# Exploring nanobody replacements against a bacterial SCP2 domain-containing protein

The target is a bacterial SCP2 domain-containing protein: MSLQILTDRITSILGTDSGLDATIKFKTDEGYVFIDSKVVPHTISNLDEDAECTFDVSVKNALKLLEGDLNPMMALMTGKLKIEGDMGVAMTIAKRFGGK

The starting nanobody, numbered sequentially along its chain: QVQLQESGGGLVQAGGSLRLSCTTSGFTSPYYPDSWFRQAPGEEREFVGEISSDKGRYRYADSVKGRFTISRDNAKNTFYLQMNSLKTEDTAVYYCAREDVLLALSGTPDYLAPWGQGTQVTVSS

Computed backbone of the complex, before any changes:
């Protein structure tokens, strides 16, 4: 299940205490990955909950982004990725995990 | 090529109000938190407030909460700081700031727009 692969990958990347202190959602073509990093251990689910920052992206493209196979700037410019919500939270994520 | 230009500063009596403007130019993406900072002589630049969502998500320093309000007018490429109930300790040079989420996601170190010249606010007692 592609959504489960994405969910497992995000879980692995973030661990139980990432320090992000935010609620984050991936809204995908196959469902949702919702992360509450304001609690330790972080909670991750496939429920559609309100988040401070939402990434609207396909499962395929999300995995490419996480693996470094798709440039985030190109994804945003070509409409493969949209960012919604709190841009301060988006900046925190970008500063921590951006590049490469 | 990107620029921030502050305006609207001046001399005002304590208890008075001022509205600062930040005019933006040369920015091409829609993904920015916009913020205000201030710096008094001999002190470090300190955070004043930020607007990070078109739906009105705001953060303010404790020292200005309830007195200062940030707003945006995207049609004019301008965001504002409304300062009410001014105190002598609000005396500082005020700077606007903008960070580009797109550049930060791409790992570019230039995601913070260059600081403008600032605008002086002086609050007399």
């Amino acid at each position: 299940m592609s959504l489960q692969i994405l969910t497992d990958r995000i879980t692995s990347i973030l661990g139980t205490d990432s320090g992000l202190d935010a609620t984050i959602k991936f809204k995908t073509d196959e469902g949702y990955v919702f992360i509450d990093s304001k609690v330790v251990p972080h909670t991750i689910s496939n429920l559609d909950e309100d988040a401070e920052c939402t990434f609207d992206v396909s499962v395929k493209n999300a995995l490419k982004l996480l693996e470094g196979d798709l440039n985030p700037m190109m994804a945003l410019m070509t409409g493969k990725l949209k960012i919604e919500g709190d841009m301060g939270v988006a900046m925190t994520i970008a500063k921590r995990f951006g590049g490469k | 090529q990107v620029q921030l230009q502050e305006s609207g500063g001046g001399l005002v009596q304590a208890g008075g109000s001022l509205r600062l403007s930040c005019t933006t130019s040369g920015f091409t993406s829609p993904y920015y938190p916009d913020s205000w900072f201030r710096q008094a002589p001999g002190e470090e630049r300190e955070f004043v407030g930020e607007i990070s969502s078109d739906k009105g998500r705001y953060r303010y320093a404790d020292s200005v909460k309830g007195r200062f309000t940030i707003s945006r007018d995207n049609a004019k490429n301008t965001f504002y700081l409304q300062m009410n109930s001014l105190k002598t300790e609000d005396t500082a040079v005020y700077y606007c700031a903008r960070e580009d989420v797109l550049l930060a996601l791409s790992g570019t170190p230039d995601y913070l727009a260059p600081w403008g010249q600032g605008t002086q606010v002086t609050v007399s007692s």

All structures and binding outcomes here come from computational prediction, and none has been measured in an experiment.

## D100Y

Does tyrosine suit the place of an aspartate in the binder's CDR3?

Prediction: D100Y is computed to be highly unfavorable. Binder Asp100 only grazes target Met91, yet the candidate has no reliable binding pose. So small a contact does not explain the loss.

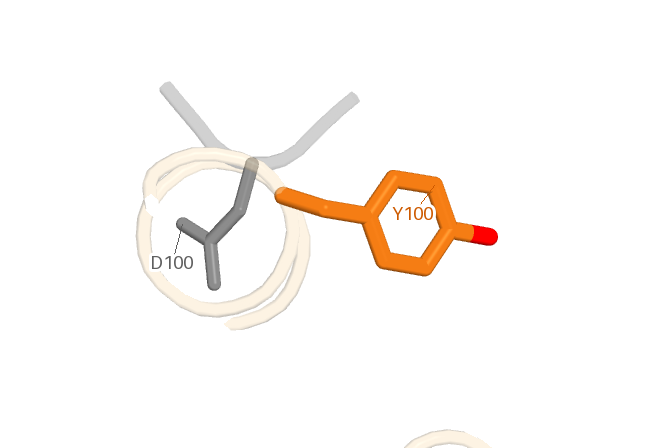
D100Y, with the old side chain gray and the new one orange; target residues, blue in close-ups, are too distant to appear. Here and below, any dashes link polar atoms that lie close in one sampled model; the discussion ignores those that don't recur across predictions.

## L105Y

What if CDR3's Leu105 becomes aromatic?

Prediction: Modelled binding is much weaker. The leucine rests against target Pro72 and Ala94 and shares a backbone hydrogen bond with Gly99. With tyrosine the binder cannot be placed confidently, perhaps because the ring fits this nonpolar site poorly.

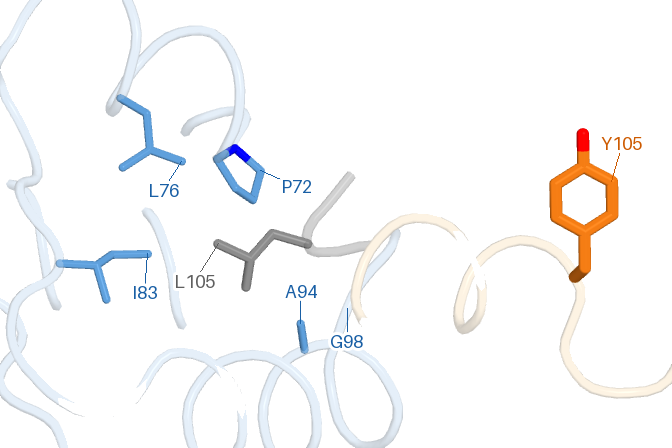
L105Y overlaid on the incumbent's pose, near target Pro72, Ala94 and Gly98.

## Y31V

Can valine stand in for Tyr31 in CDR1?

Prediction: Computed binding becomes far weaker. The tyrosine lies against target Leu76, Ile83 and Met87. Valine is hydrophobic but probably too short to span that patch, and no dependable complex emerges.

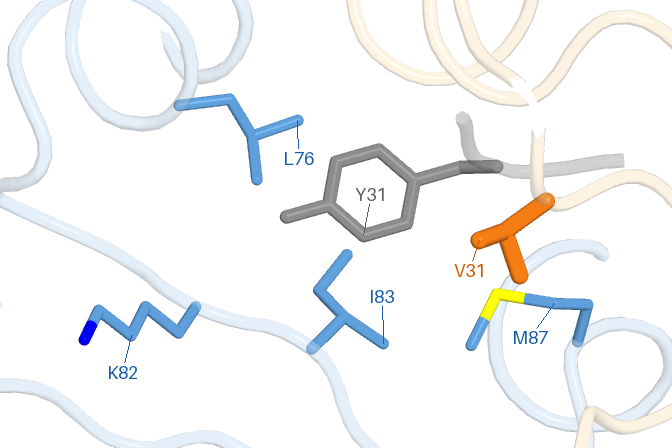
Y31V beside target Leu76, Lys82, Ile83 and Met87.

## L105K

How does a positive charge fare at binder position 105?

Prediction: Lysine is computed to be very unfavorable. Leucine's fit against target Pro72 and Ala94 gives way to an uncertain pose, plausibly because burying a charge among nonpolar groups is costly.

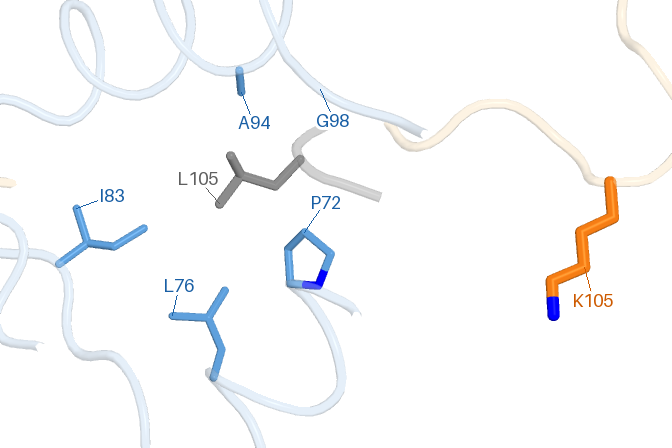
L105K superimposed on the incumbent's pose, with target Pro72, Leu76 and Ala94.

## E50T + L105I

What comes of pairing a threonine in CDR2 with an isoleucine in CDR3?

Prediction: The pair makes predicted binding much weaker. Binder Glu50 sits near the similarly charged target Asp86, so threonine could ease repulsion, while isoleucine changes the shape facing Pro72 and Ala94. No convincing pose results, and neither replacement can be blamed alone.

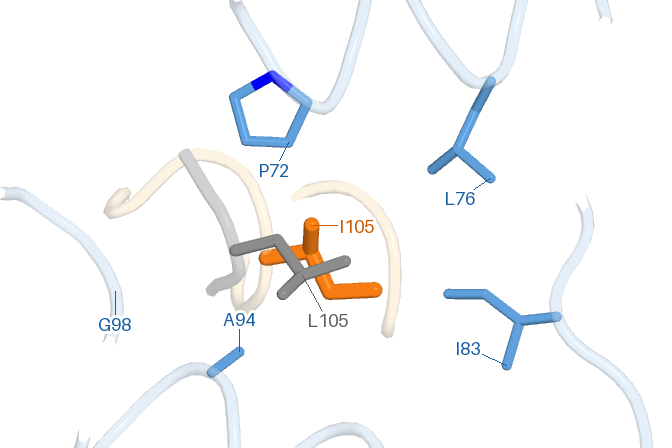
L105I among target Pro72, Leu76, Ile83, Ala94 and Gly98.

## V101Y

What does tyrosine do in place of CDR3's Val101?

Prediction: It is computed to be strongly unfavorable. Valine nestles among target Met87, Ala90 and Met91. A large ring likely crowds that space, and the binder's placement becomes unreliable.

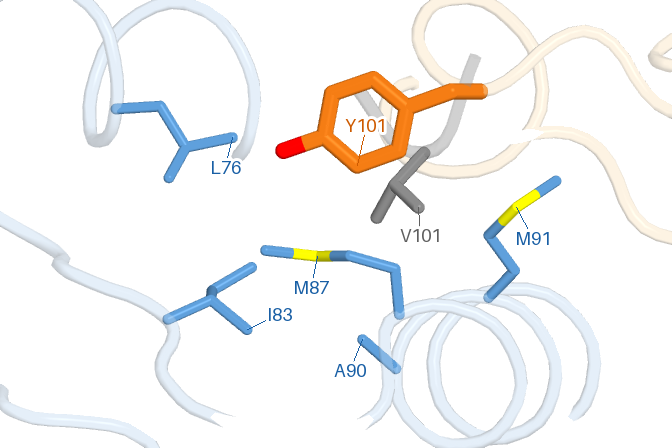
V101Y with target Met87, Ala90 and Met91.

## E99A + L103S

How does CDR3 respond to two smaller side chains?

Prediction: Expected binding is far weaker. Binder Glu99 leans on target Met91 and forms a salt bridge with Lys95, whereas binder Leu103 only brushes target Met73. The candidate has no trustworthy pose. Losing glutamate seems the likelier cause, but the pair does not isolate it.

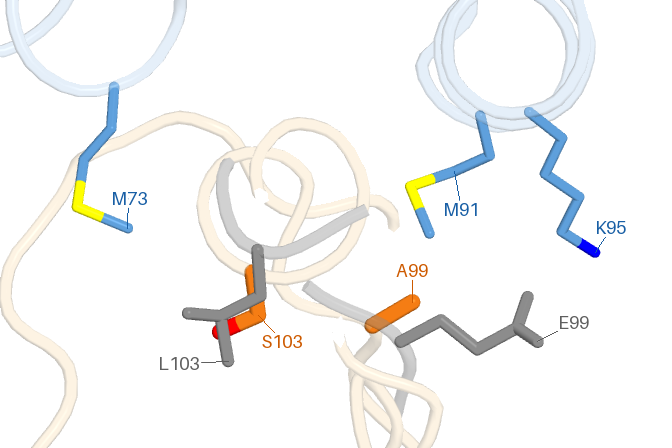
E99A + L103S near target Met73, Met91 and Lys95.

## L102G

What happens when CDR3's Leu102 becomes glycine?

Prediction: Computed binding is stronger, and this candidate replaces the starting design as the incumbent. Leucine presses on target Met73 and Leu76, which glycine hardly reaches, and binder Val101 also loses contact with target Met87. These losses do not explain the gain, though glycine might let the loop relax.

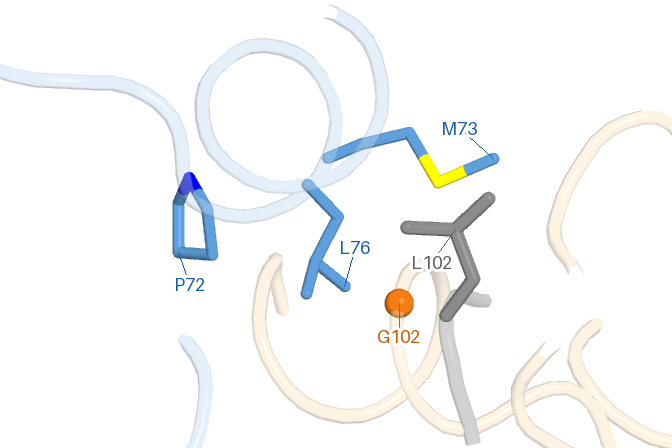
L102G beside target Pro72, Met73 and Leu76.

## Y58T

Does exchanging CDR2's Tyr58 for threonine matter?

Prediction: Modelled binding is about the same, so the incumbent stays. Neither side chain touches the target consistently. Binder Ser52 stops packing against target Met87, at no evident cost.

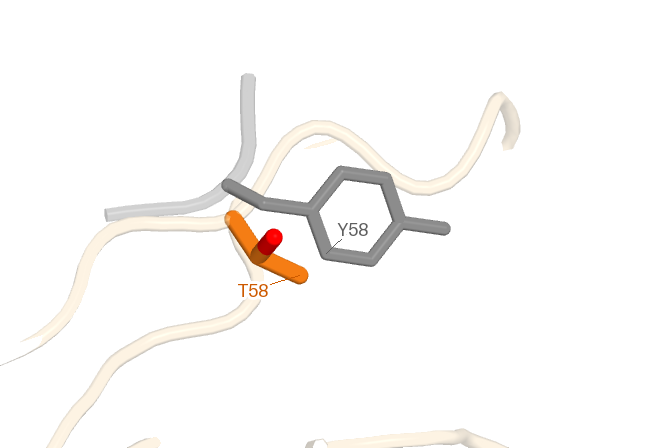
Y58T, with no target residue near enough to show.

## Y31F + L103T

How do phenylalanine in CDR1 and threonine in CDR3 fare together?

Prediction: They are computed to be highly unfavorable. In the incumbent, binder Tyr31 covers target Leu76, Lys82, Ile83 and Met87, while binder Leu103 skims target Met73. The pose becomes uncertain even though phenylalanine keeps the ring. Tyrosine's hydroxyl may matter, but L103T could also be responsible.

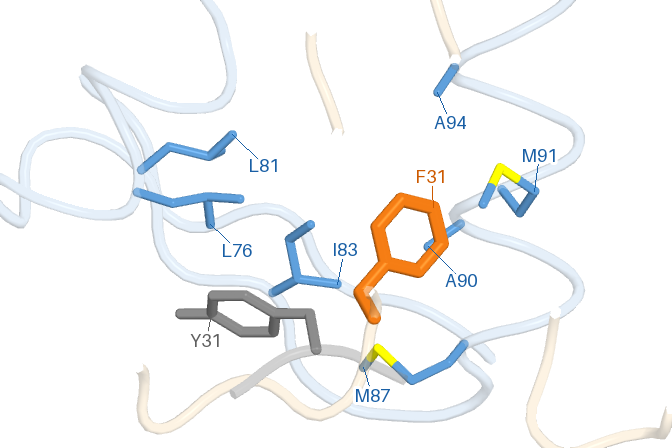
Y31F with target Leu76, Ile83 and Met87.

## S52F

What if CDR2's Ser52 becomes phenylalanine?

Prediction: The result is much weaker predicted binding. Serine contacts target Asp86 and Met87 and hydrogen bonds to Asp86. Phenylalanine keeps the backbone bond to Met87 and lies against Asp86 and Gly88, but loses the bond to the aspartate. A bulky nonpolar ring is probably a poor neighbor for that charge.

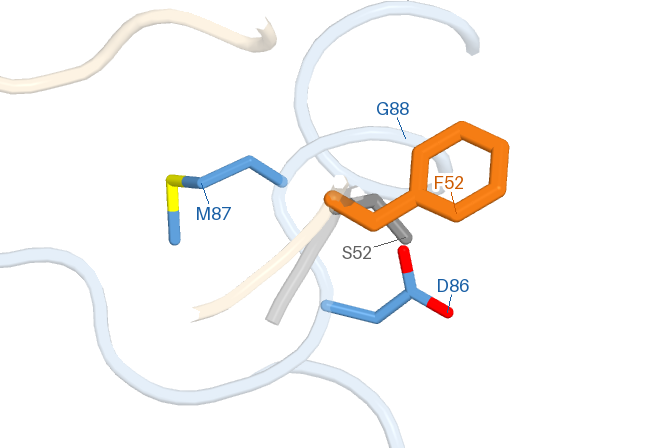
S52F next to target Asp86, Met87 and Gly88.

## S52E + K55G

What does a more negative CDR2 do?

Prediction: This combination is computed to be very unfavorable. Glutamate replaces the serine bonded to target Asp86, while binder Lys55 has no lasting contact to lose. Repulsion from Asp86 could explain the lack of a reliable pose, although the glycine may also alter the loop.

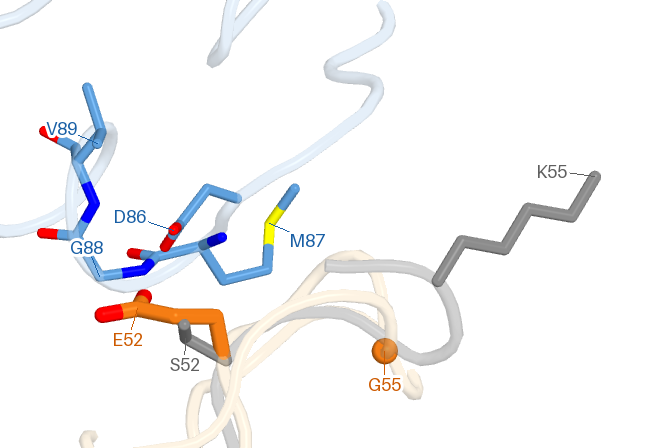
S52E + K55G laid over the incumbent's pose, with target Asp86, Met87, Gly88 and Val89.

## E99N + G102L

What follows if CDR3 takes asparagine at 99 and regains leucine at 102?

Prediction: Modelled binding is far weaker. Asparagine cannot reproduce glutamate's salt bridge to target Lys95, and with the pose uncertain, renewed leucine contact with Met73 and Leu76 cannot be judged. The reversal alone would just restore the starting design, a smaller setback, so E99N likely contributes.

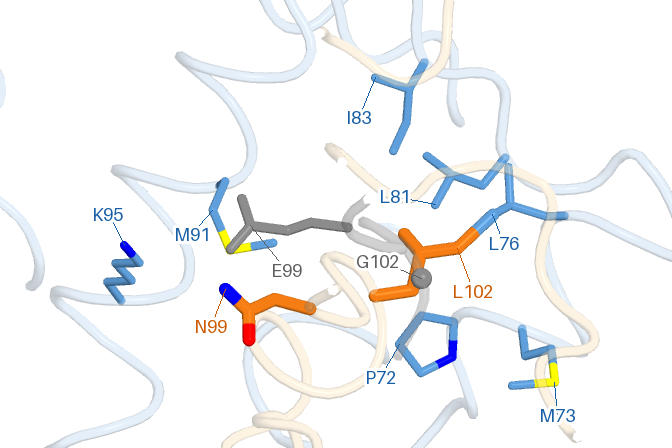
E99N + G102L among target Met73, Leu76, Met91 and Lys95.

## Y31R

Can arginine take over from Tyr31 in CDR1?

Prediction: Y31R is computed to be strongly unfavorable. Tyrosine's contacts with target Leu76, Lys82, Ile83 and Met87 give way to an unresolved pose. A mostly hydrophobic patch that includes a lysine probably suits a ring better than a flexible, positive side chain.

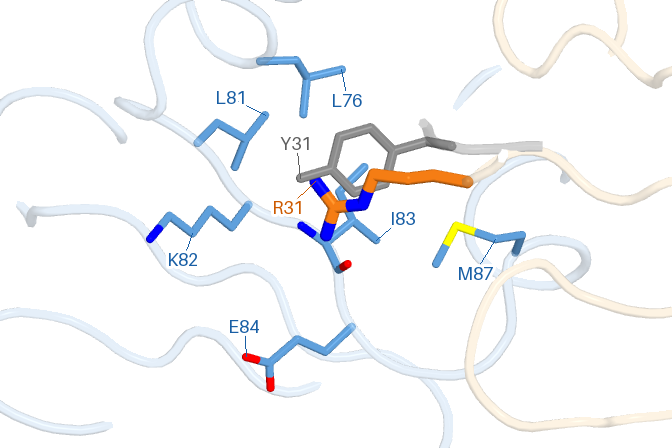
Y31R overlaid on the incumbent's pose, near target Leu76, Lys82, Ile83 and Met87.

## P33L + G102L

How does the binder fare with leucine at both 33 in CDR1 and 102 in CDR3?

Prediction: Computed binding is stronger, making this candidate the incumbent. Leu33 keeps proline's contacts with target Met87 and Met91 and adds Gly88. Binder Leu102 settles against target Pro72, Met73 and Leu76, and binder Ser106 now meets Pro72 too. Hydrogen bonds disappear between binder Ser52 and target Asp86 and Met87, and between binder Leu105 and target Gly99, so better packing may outweigh them.

This candidate differs from the start only by P33L and outranks it, so Leu33 earns credit in that comparison.

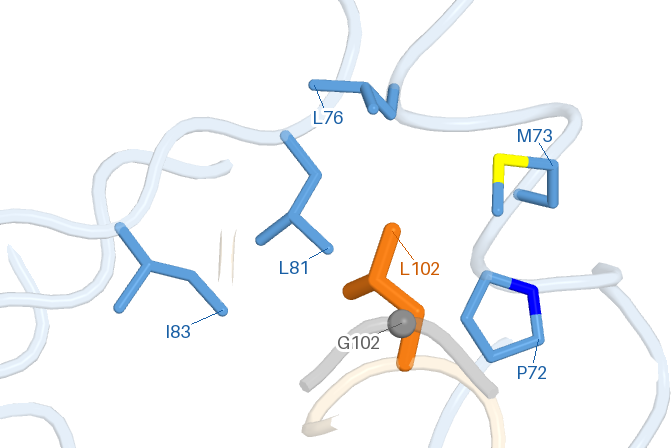
G102L with target Pro72, Met73 and Leu76.

## K55N + E99D

What about asparagine in CDR2 with a shorter acid in CDR3?

Prediction: The pair is computed to be roughly neutral and is not carried forward. Binder position 55 makes no steady contact either way. Binder Asp99 still touches target Met91 but loses the salt bridge to Lys95. That bridge therefore looks dispensable here, though the negative charge may still help.

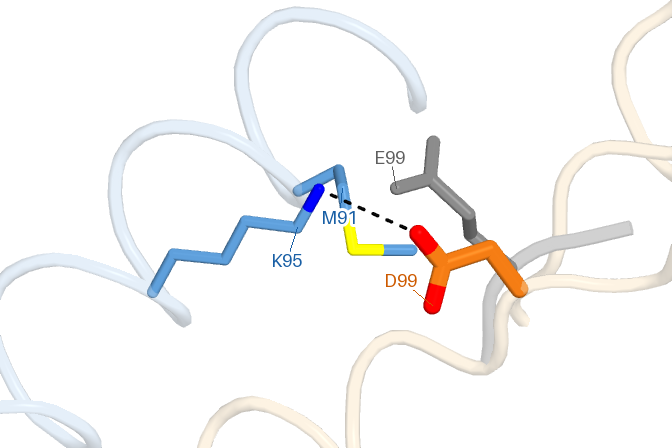
E99D beside target Met91 and Lys95.

## R57K + S106F

How do lysine at CDR2's position 57 and phenylalanine at CDR3's position 106 combine?

Prediction: Expected binding is much weaker. Lys57 forms a salt bridge with target Asp86, where arginine simply packs, and Phe106 reaches past target Pro72 to Leu65 and Leu81. Binder Leu103 gains target Met73, and binder Leu105 shifts from target Pro72 to Phe55 and Ile93. Meanwhile, binder Ala104 and Tyr111 lose target Ala94 and Lys95, respectively. The new contacts may come at the price of displacing CDR3, though neither replacement is tested alone.

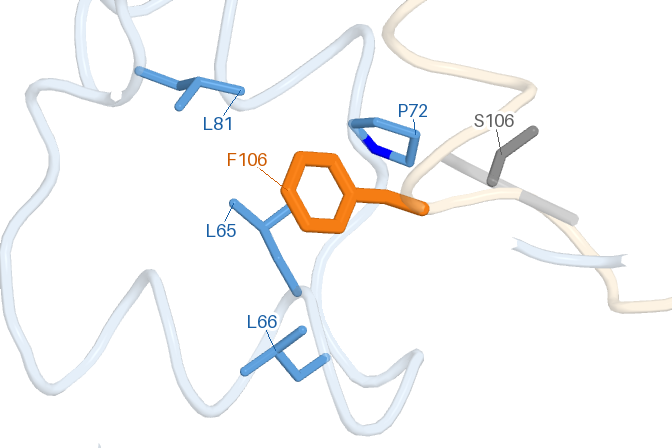
S106F near target Leu65, Leu66, Pro72 and Leu81.

## T108N

What does asparagine do in place of CDR3's Thr108?

Prediction: T108N is computed to be favorable and is kept. Neither residue has a persistent contact with the target, so the contacts leave the gain unexplained.

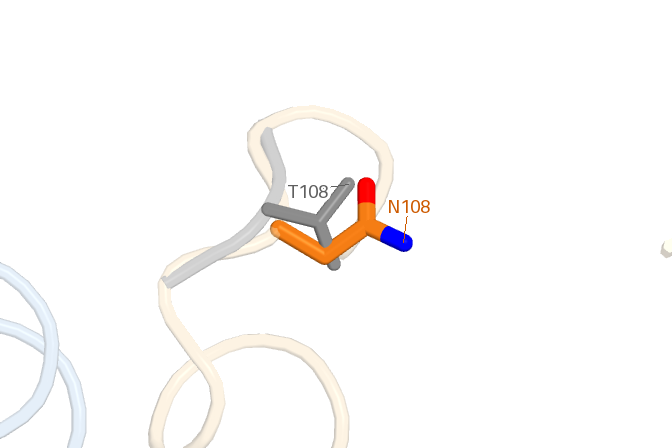
T108N, with no target residue close enough to draw.

## P33L + T108N

The best design overall carries these two replacements, and its predicted binding is far stronger than the start's, with a confidently modelled interface.

Its sequence: QVQLQESGGGLVQAGGSLRLSCTTSGFTSPYYLDSWFRQAPGEEREFVGEISSDKGRYRYADSVKGRFTISRDNAKNTFYLQMNSLKTEDTAVYYCAREDVLLALSGNPDYLAPWGQGTQVTVSS

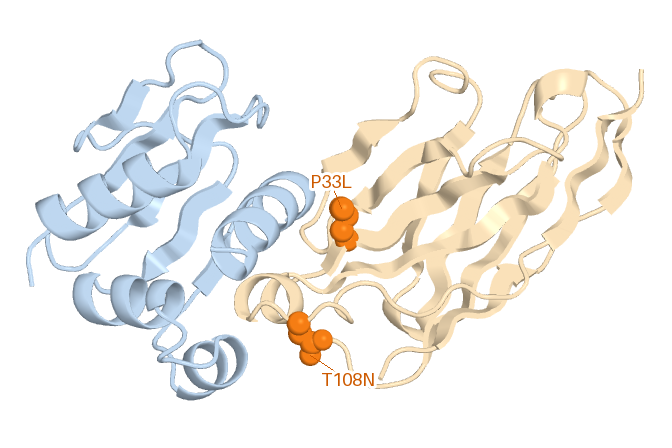
The whole final complex, with the target pale blue, the binder pale orange and the P33L and T108N side chains as orange spheres.

## What this target wants from a binder

The predictions favor well-fitted hydrophobic contact with the target's helical surface. In CDR3, that means compact Val101 against target Met87, Ala90 and Met91, and Leu105 against target Pro72 and Ala94. Binder Leu102 covers target Pro72, Met73 and Leu76, although glycine does better there when position 33 is proline. In CDR1, the predictions favor Leu33 near target Gly88 and Tyr31 across target Leu76, Lys82, Ile83 and Met87. In the best design, that tyrosine also hydrogen bonds to the backbone of Ile83.

Among polar binder residues, the favored choices are a small serine at 52 near target Asp86 and Met87, probably an acid at 99 near target Lys95, and asparagine at 108 for reasons unknown.

The predictions argue against tyrosine at binder positions 100, 101 and 105, lysine at 105, valine or arginine at 31, and phenylalanine at 52. Fit appears to matter more than added bulk or extra contacts.